# Reading a nanobody interface, one mutation at a time

The target was a bacterial integron gene cassette protein: MRNLYTKSLEADIRQACNAAGASEPERNRDGILETTLADGETTVVIVPDEALRLVFKQDGKVTGTAALTGHMASPVMIALLLENANI

The starting binder was a nanobody: QVQLVESGGGSVQAGGSLRLSCAASGQTSSIKVVGWFRQAPGKEREGVAALFTSGGVTYYADSVKGRFTVSLDNAKNTVYLQMNSLKPEDTALYYCAAALSERIRFLRPESYDYWGQGTQVTVSA

Predicted starting complex, target first:
């Protein structure tokens, strides 16, 4: 399995999920971290690409995508975006 | 106080493009997030896209991802919504909204402090 995350990025994602009250992120079969938000209805796929992308899903359907670039991909900003999935 | 004025709406055939503008005036340095919303007849107002004025964060609803691009021109205090590959279901009254805090629910209209009056976009088949 190819590791798509640096050690520090994965730690930041885990910290952000905890701060936002989301589930402990787990890797799906593609090695991509997924978490379930505090509402129990929204899952978020966290994709490390040119930007850190947060893909929000409800009932298995994508509802929206956020992108964080550069220094904005911090645990605080990730948590803020996870909290705003209460859309 | 902040004032927002949308412009750039109009009628276009499916597959076409439009660029909406949201010009901000007043205490514009206090604006932290600009969101675009739309409301079609008989539907609730829905969030379309948002950006942080500090840069580095954007959000798109899935229905517009890849077709719409939100951007900011700081020198003009203007946020743009570039709408490409337009579809009839994009027909709506489009609003820009400004929030004074980054700690908001981006797609919740209640999170935004200031609103424009809207600009109509009509996409014909």

Every structure and binding effect here was computed, and none was measured. Numbering runs sequentially along each chain rather than following an antibody scheme.

The site had two parts. The binder's CDR2 and adjoining framework ran along the target's V62–T69 stretch, a strand leading into a loop, and made backbone hydrogen bonds with it. CDR3 lay against the target's helical L80 and L81 and the loop beyond. Each trial mutated the best binder so far, which we will call the reference.

## 1. R103Y

We begin in CDR3, where R103 only grazed target L80. With tyrosine there, predicted affinity decreased sharply relative to the reference. The variant had no reliable pose and was discarded. Perhaps a rigid ring could not fit where a flexible arginine had.

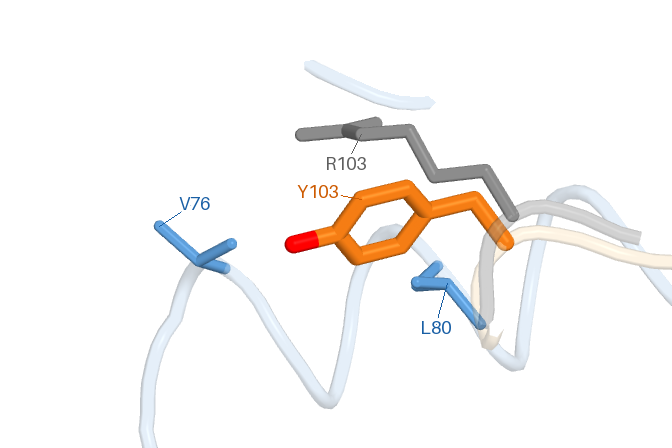
R103Y laid onto the earlier pose near target V76 and L80, with the old side chain gray, the new one orange and target residues blue. In every panel, a dashed line is a polar contact in that particular model; the description keeps to bonds found in a majority of the models.

## 2. L107V

L107, also in CDR3, had no consistent contact with the target. The valine variant's predicted binding far outperformed the reference, and it became the new reference. V107 packed against target I87, while binder F52 and R103 settled against target L80. Binder V57 and Y59 lost contact with target M72 and F56, respectively. The shorter side chain probably let the loop seat more snugly.

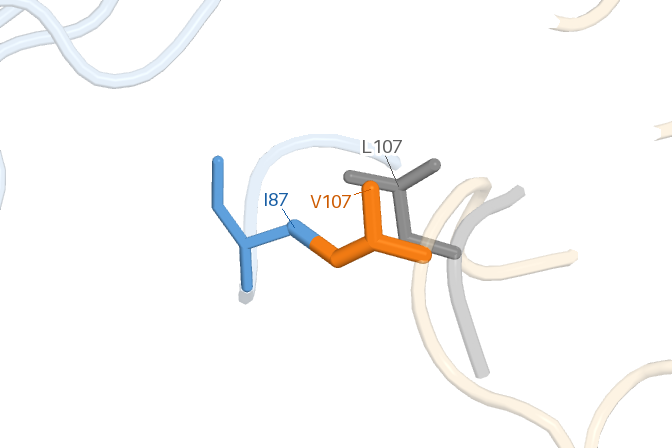
L107V beside target I87.

## 3. F106S

Next door, F106 rested on target L81 and N84. With serine, affinity was predicted to sink far below the reference. No dependable pose emerged, so F106 stayed. A small hydroxyl group presumably could not replace a ring covering hydrophobic surface.

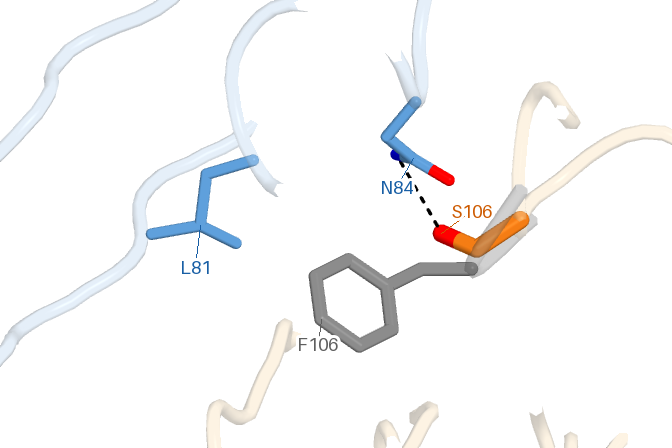
F106S with target L81 and N84.

## 4. T58Y

Now to CDR2, where T58 made a backbone hydrogen bond with target A67. Following T58Y, predicted affinity was roughly maintained, and the reference stood. The bond survived, and binder Y59 picked up target I87. A contact made through the main chain can plausibly tolerate quite different side chains.

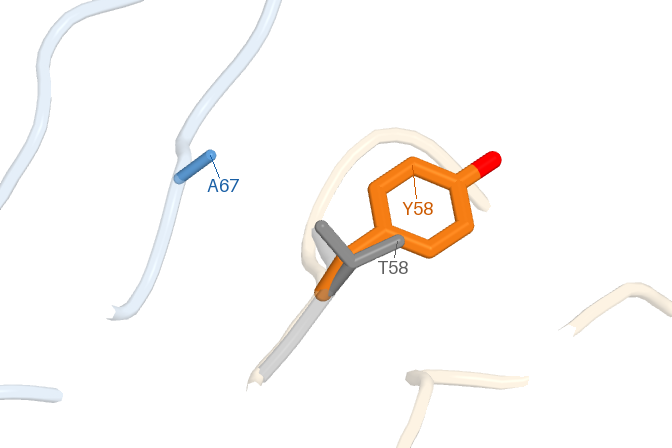
T58Y beside target A67.

## 5. T58E

The same threonine, bonded to target A67, was next changed to glutamate. This variant's predicted binding outperformed the reference, and E58 was carried forward alongside V107. The backbone bond remained. Binder F52 and V57 now packed on target M72, with F52 leaving L80. Glutamate formed no salt bridge, so any benefit may have been indirect, through that repacking.

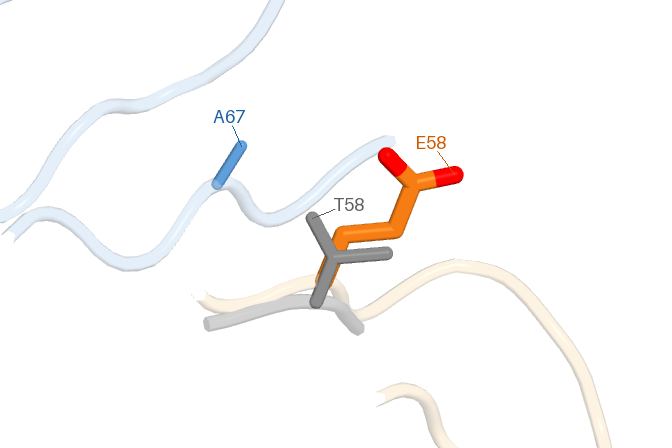
T58E beside target A67.

## 6. Y59N

Y59 in CDR2 lay across target G64, T65 and A66 and reached I87. The asparagine variant's computed affinity sank far below the reference. It had no trustworthy pose and was dropped. Glycine and alanine leave a strand's surface open, and a short amide probably could not cover it as a ring did.

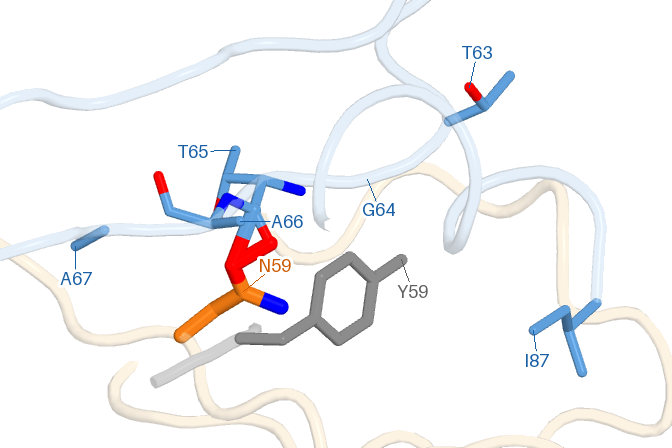
Y59N with target T63 through A67 and I87.

## 7. F52L

F52 in CDR2 packed against target M72 and M77. With leucine, predicted affinity decreased steeply from the reference. L52 merely brushed M77, although binder E102 gained target L80 and binder F106 gained target N84. Methionines pack well against aromatic rings, and leucine probably lacked the reach and flat face. F52 was retained.

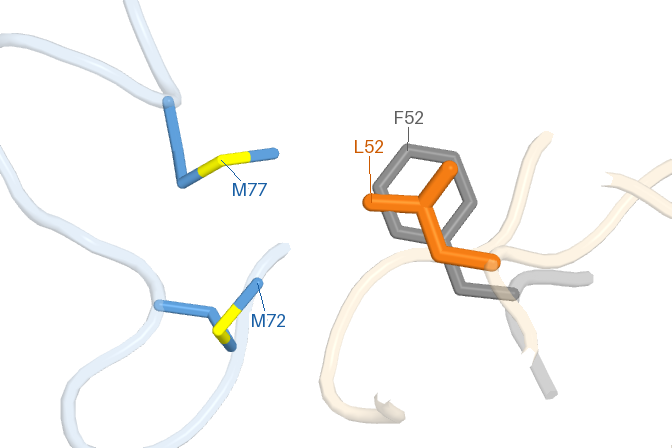
F52L with target M72 and M77.

## 8. V107L

V107, which packed on target I87, was returned to leucine, now with E58 present. Predicted binding underperformed the reference by a wide margin, so valine stayed. L107 hardly touched I87, and binder I104 lost its backbone hydrogen bond to target N84, though binder Y59 gained target F56 and A85. Again, the longer side chain seemed to unseat CDR3.

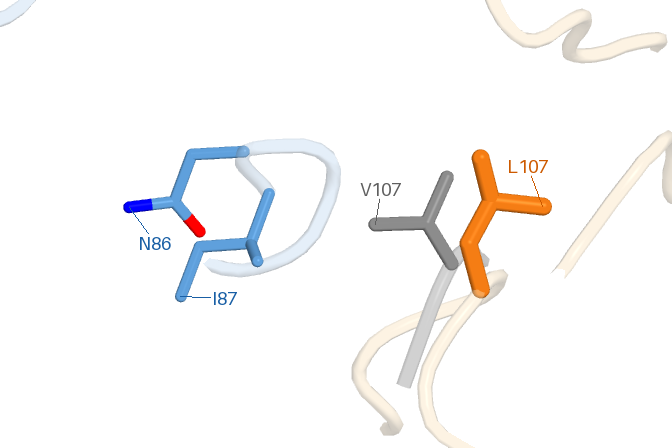
V107L near target N86 and I87.

## 9. Y59R

Y59, spanning target G64–A66 and I87, was changed to arginine. Affinity was predicted to fall far below the reference. The model found no convincing pose, and the mutation was set aside. Arginine had length, but its charge probably suited this uncharged patch poorly.

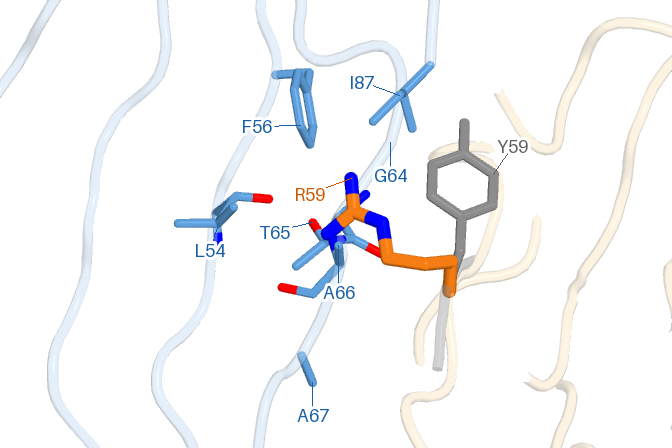
Y59R laid onto the earlier pose, with target L54, F56, G64 through A67 and I87.

## 10. G56H

G56 in CDR2 made a backbone hydrogen bond with target T69. Following G56H, predicted affinity decreased greatly, and the reference was unchanged. That bond held, and others appeared, from binder G55 to target T69 and from binder R105 to target N86. Binder F106 replaced R105 against target N84. But binder F52 and V57 both lost target M72, suggesting that a side chain here displaced the loop.

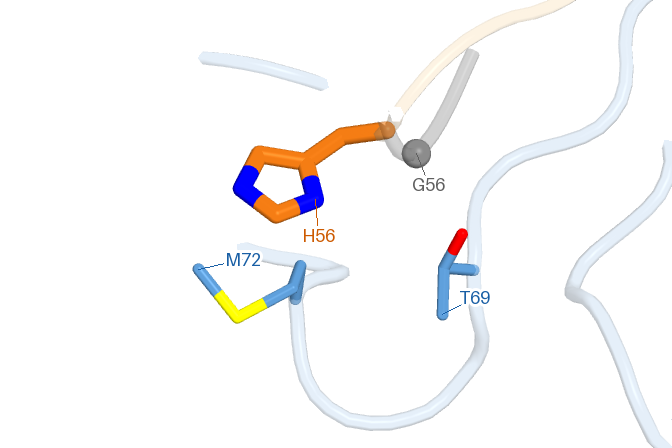
G56H near target T69 and M72.

## 11. Y59L

Leucine was the next replacement for the tyrosine lying on target G64–A66 and I87. Its predicted binding fell well short of the reference. With no credible pose, it was not kept. Hydrophobicity alone was apparently insufficient, and the ring's flat shape probably mattered.

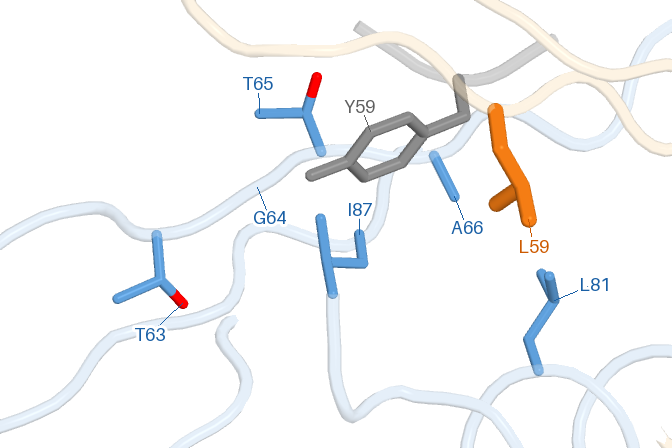
Y59L with target T63 through A66, L81 and I87.

## 12. G56S

G56, with its backbone bond to target T69, was changed to serine. Computed affinity sank far below the reference, and glycine stayed. S56 kept the bond and touched target H71, while binder G55 also bonded to T69. Yet binder F52 and V57 again lost target M72. Even a small side chain seemed to disturb the turn, which may need glycine's backbone freedom.

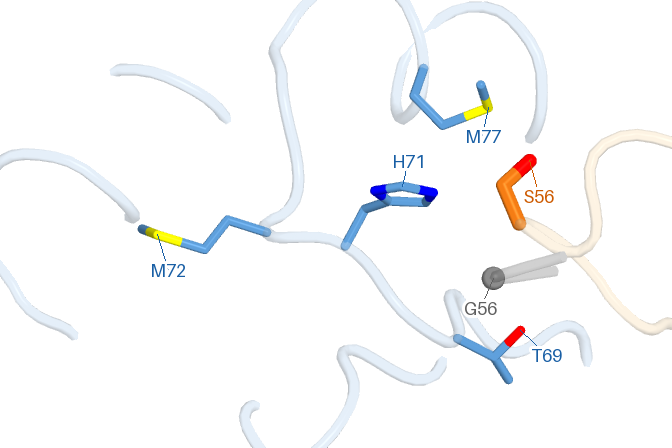
G56S with target T69, H71, M72 and M77.

## 13. Y59T

Threonine then replaced Y59 over target G64–A66 and I87. Predicted affinity decreased drastically against the reference. No reliable pose was found, and tyrosine remained. Threonine favors strands and has a hydroxyl, but it probably could not span this surface either.

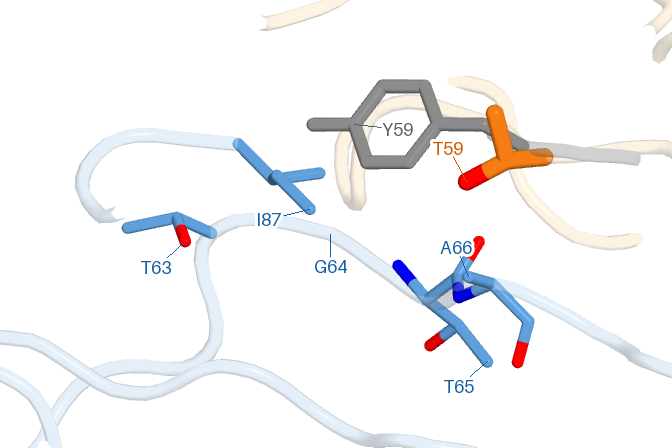
Y59T laid onto the earlier pose, with target T63 through A66 and I87.

## 14. V57A

V57 in CDR2 packed against target M72. The alanine variant's predicted binding greatly underperformed the reference, so it went no further. A57 touched target L81 instead, and binder F52 slid from target M72 to L80. Binder Y59 and R103 lost target A66 and L80, respectively, while binder R105 and F106 gained hydrogen bonds to target N86 and N84. Valine's bulk had probably held the hydrophobic cluster in place.

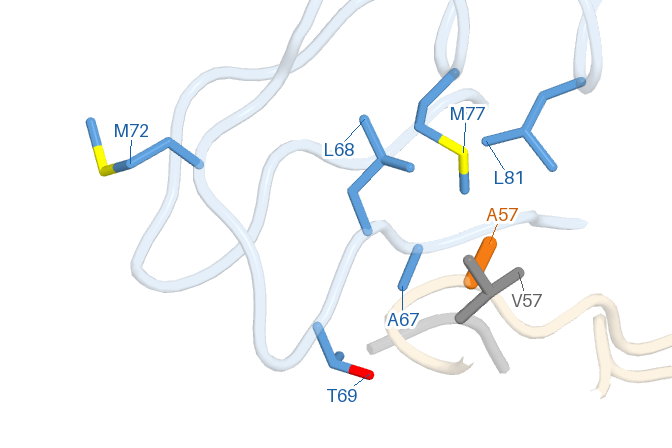
V57A with target A67, L68, T69, M72, M77 and L81.

## 15. R103S

By now, R103 packed on target L80 and formed a salt bridge with target E83. With serine, affinity was predicted to drop below the reference, and arginine was kept. S103 only skimmed target L80 and N84. Losing both reach and positive charge was the likely cost.

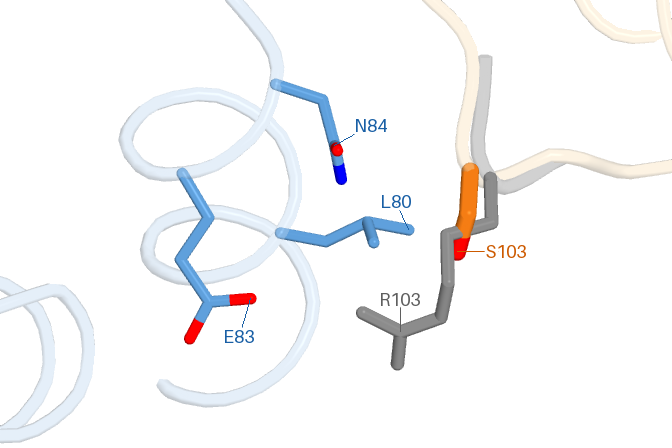
R103S with target L80, E83 and N84.

## 16. G55D

G55 in CDR2 made only glancing contact with target M72. Following G55D, predicted affinity decreased markedly, leaving the reference in place. The variant had no dependable pose. Aspartate may have strained the turn or put a charge against the target's methionines.

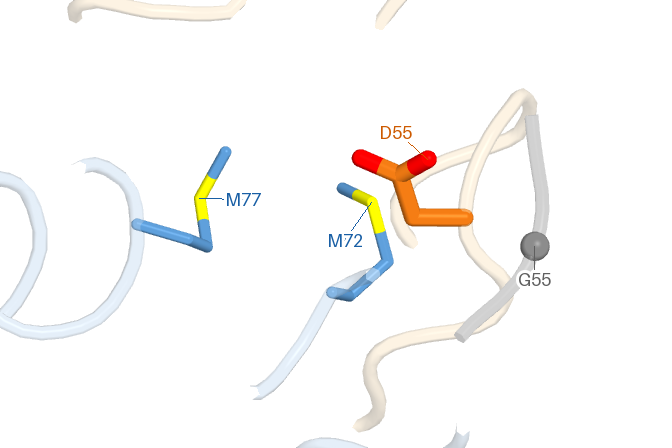
G55D laid onto the earlier pose near target M72 and M77.

## 17. R105Y

R105 in CDR3 packed against target N84. The tyrosine variant's predicted binding underperformed the reference, and it was not adopted. Y105 spread over target N84, A85 and N86, but binder I104 lost its backbone hydrogen bond to N84. The extra packing probably did not repay that loss.

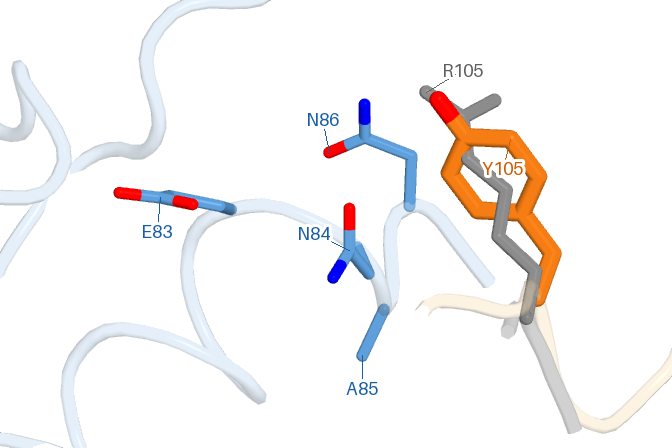
R105Y with target E83 through N86.

## What this target wants from a binder

The best design carried L107V and T58E, and was predicted to bind far better than the start: QVQLVESGGGSVQAGGSLRLSCAASGQTSSIKVVGWFRQAPGKEREGVAALFTSGGVEYYADSVKGRFTVSLDNAKNTVYLQMNSLKPEDTALYYCAAALSERIRFVRPESYDYWGQGTQVTVSA

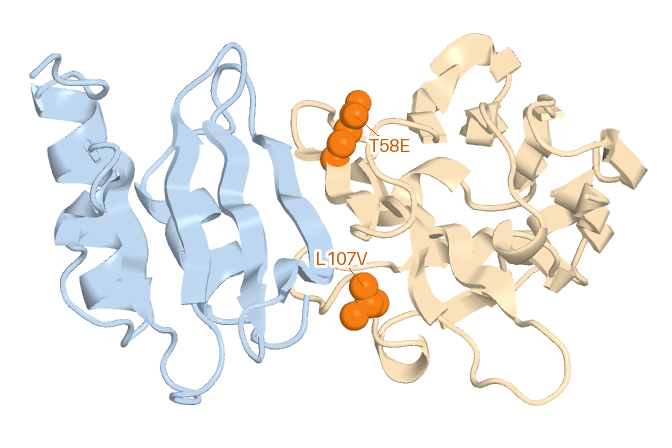
The final complex, with the target pale blue, the binder pale orange and the side chains that differ from the start as orange spheres.

The predictions favored a binder whose main chain paired with the target's, through G56, E58, Y60 and D62 bonding to target T69, A67, T65 and T63, respectively. Position 58 accepted varied side chains, with glutamate the best tried.

Around that pairing, they favored aromatic rings: F52 on the target's M72 and M77, Y59 on its G64–A66 and I87, and F106 on its L81 and I87. Valine suited binder position 57, against target M72, and position 107, against target I87. Arginine was preferred at 103, beside target L80 and E83, and at 105, where it left binder I104 bonded to target N84.

The predictions argued against replacing those rings, adding side chains at glycines 55 and 56, shrinking V57 or lengthening V107. New contacts alone were a poor guide: variants that gained some while giving up the M72 packing or the I104 hydrogen bond were predicted to bind less well.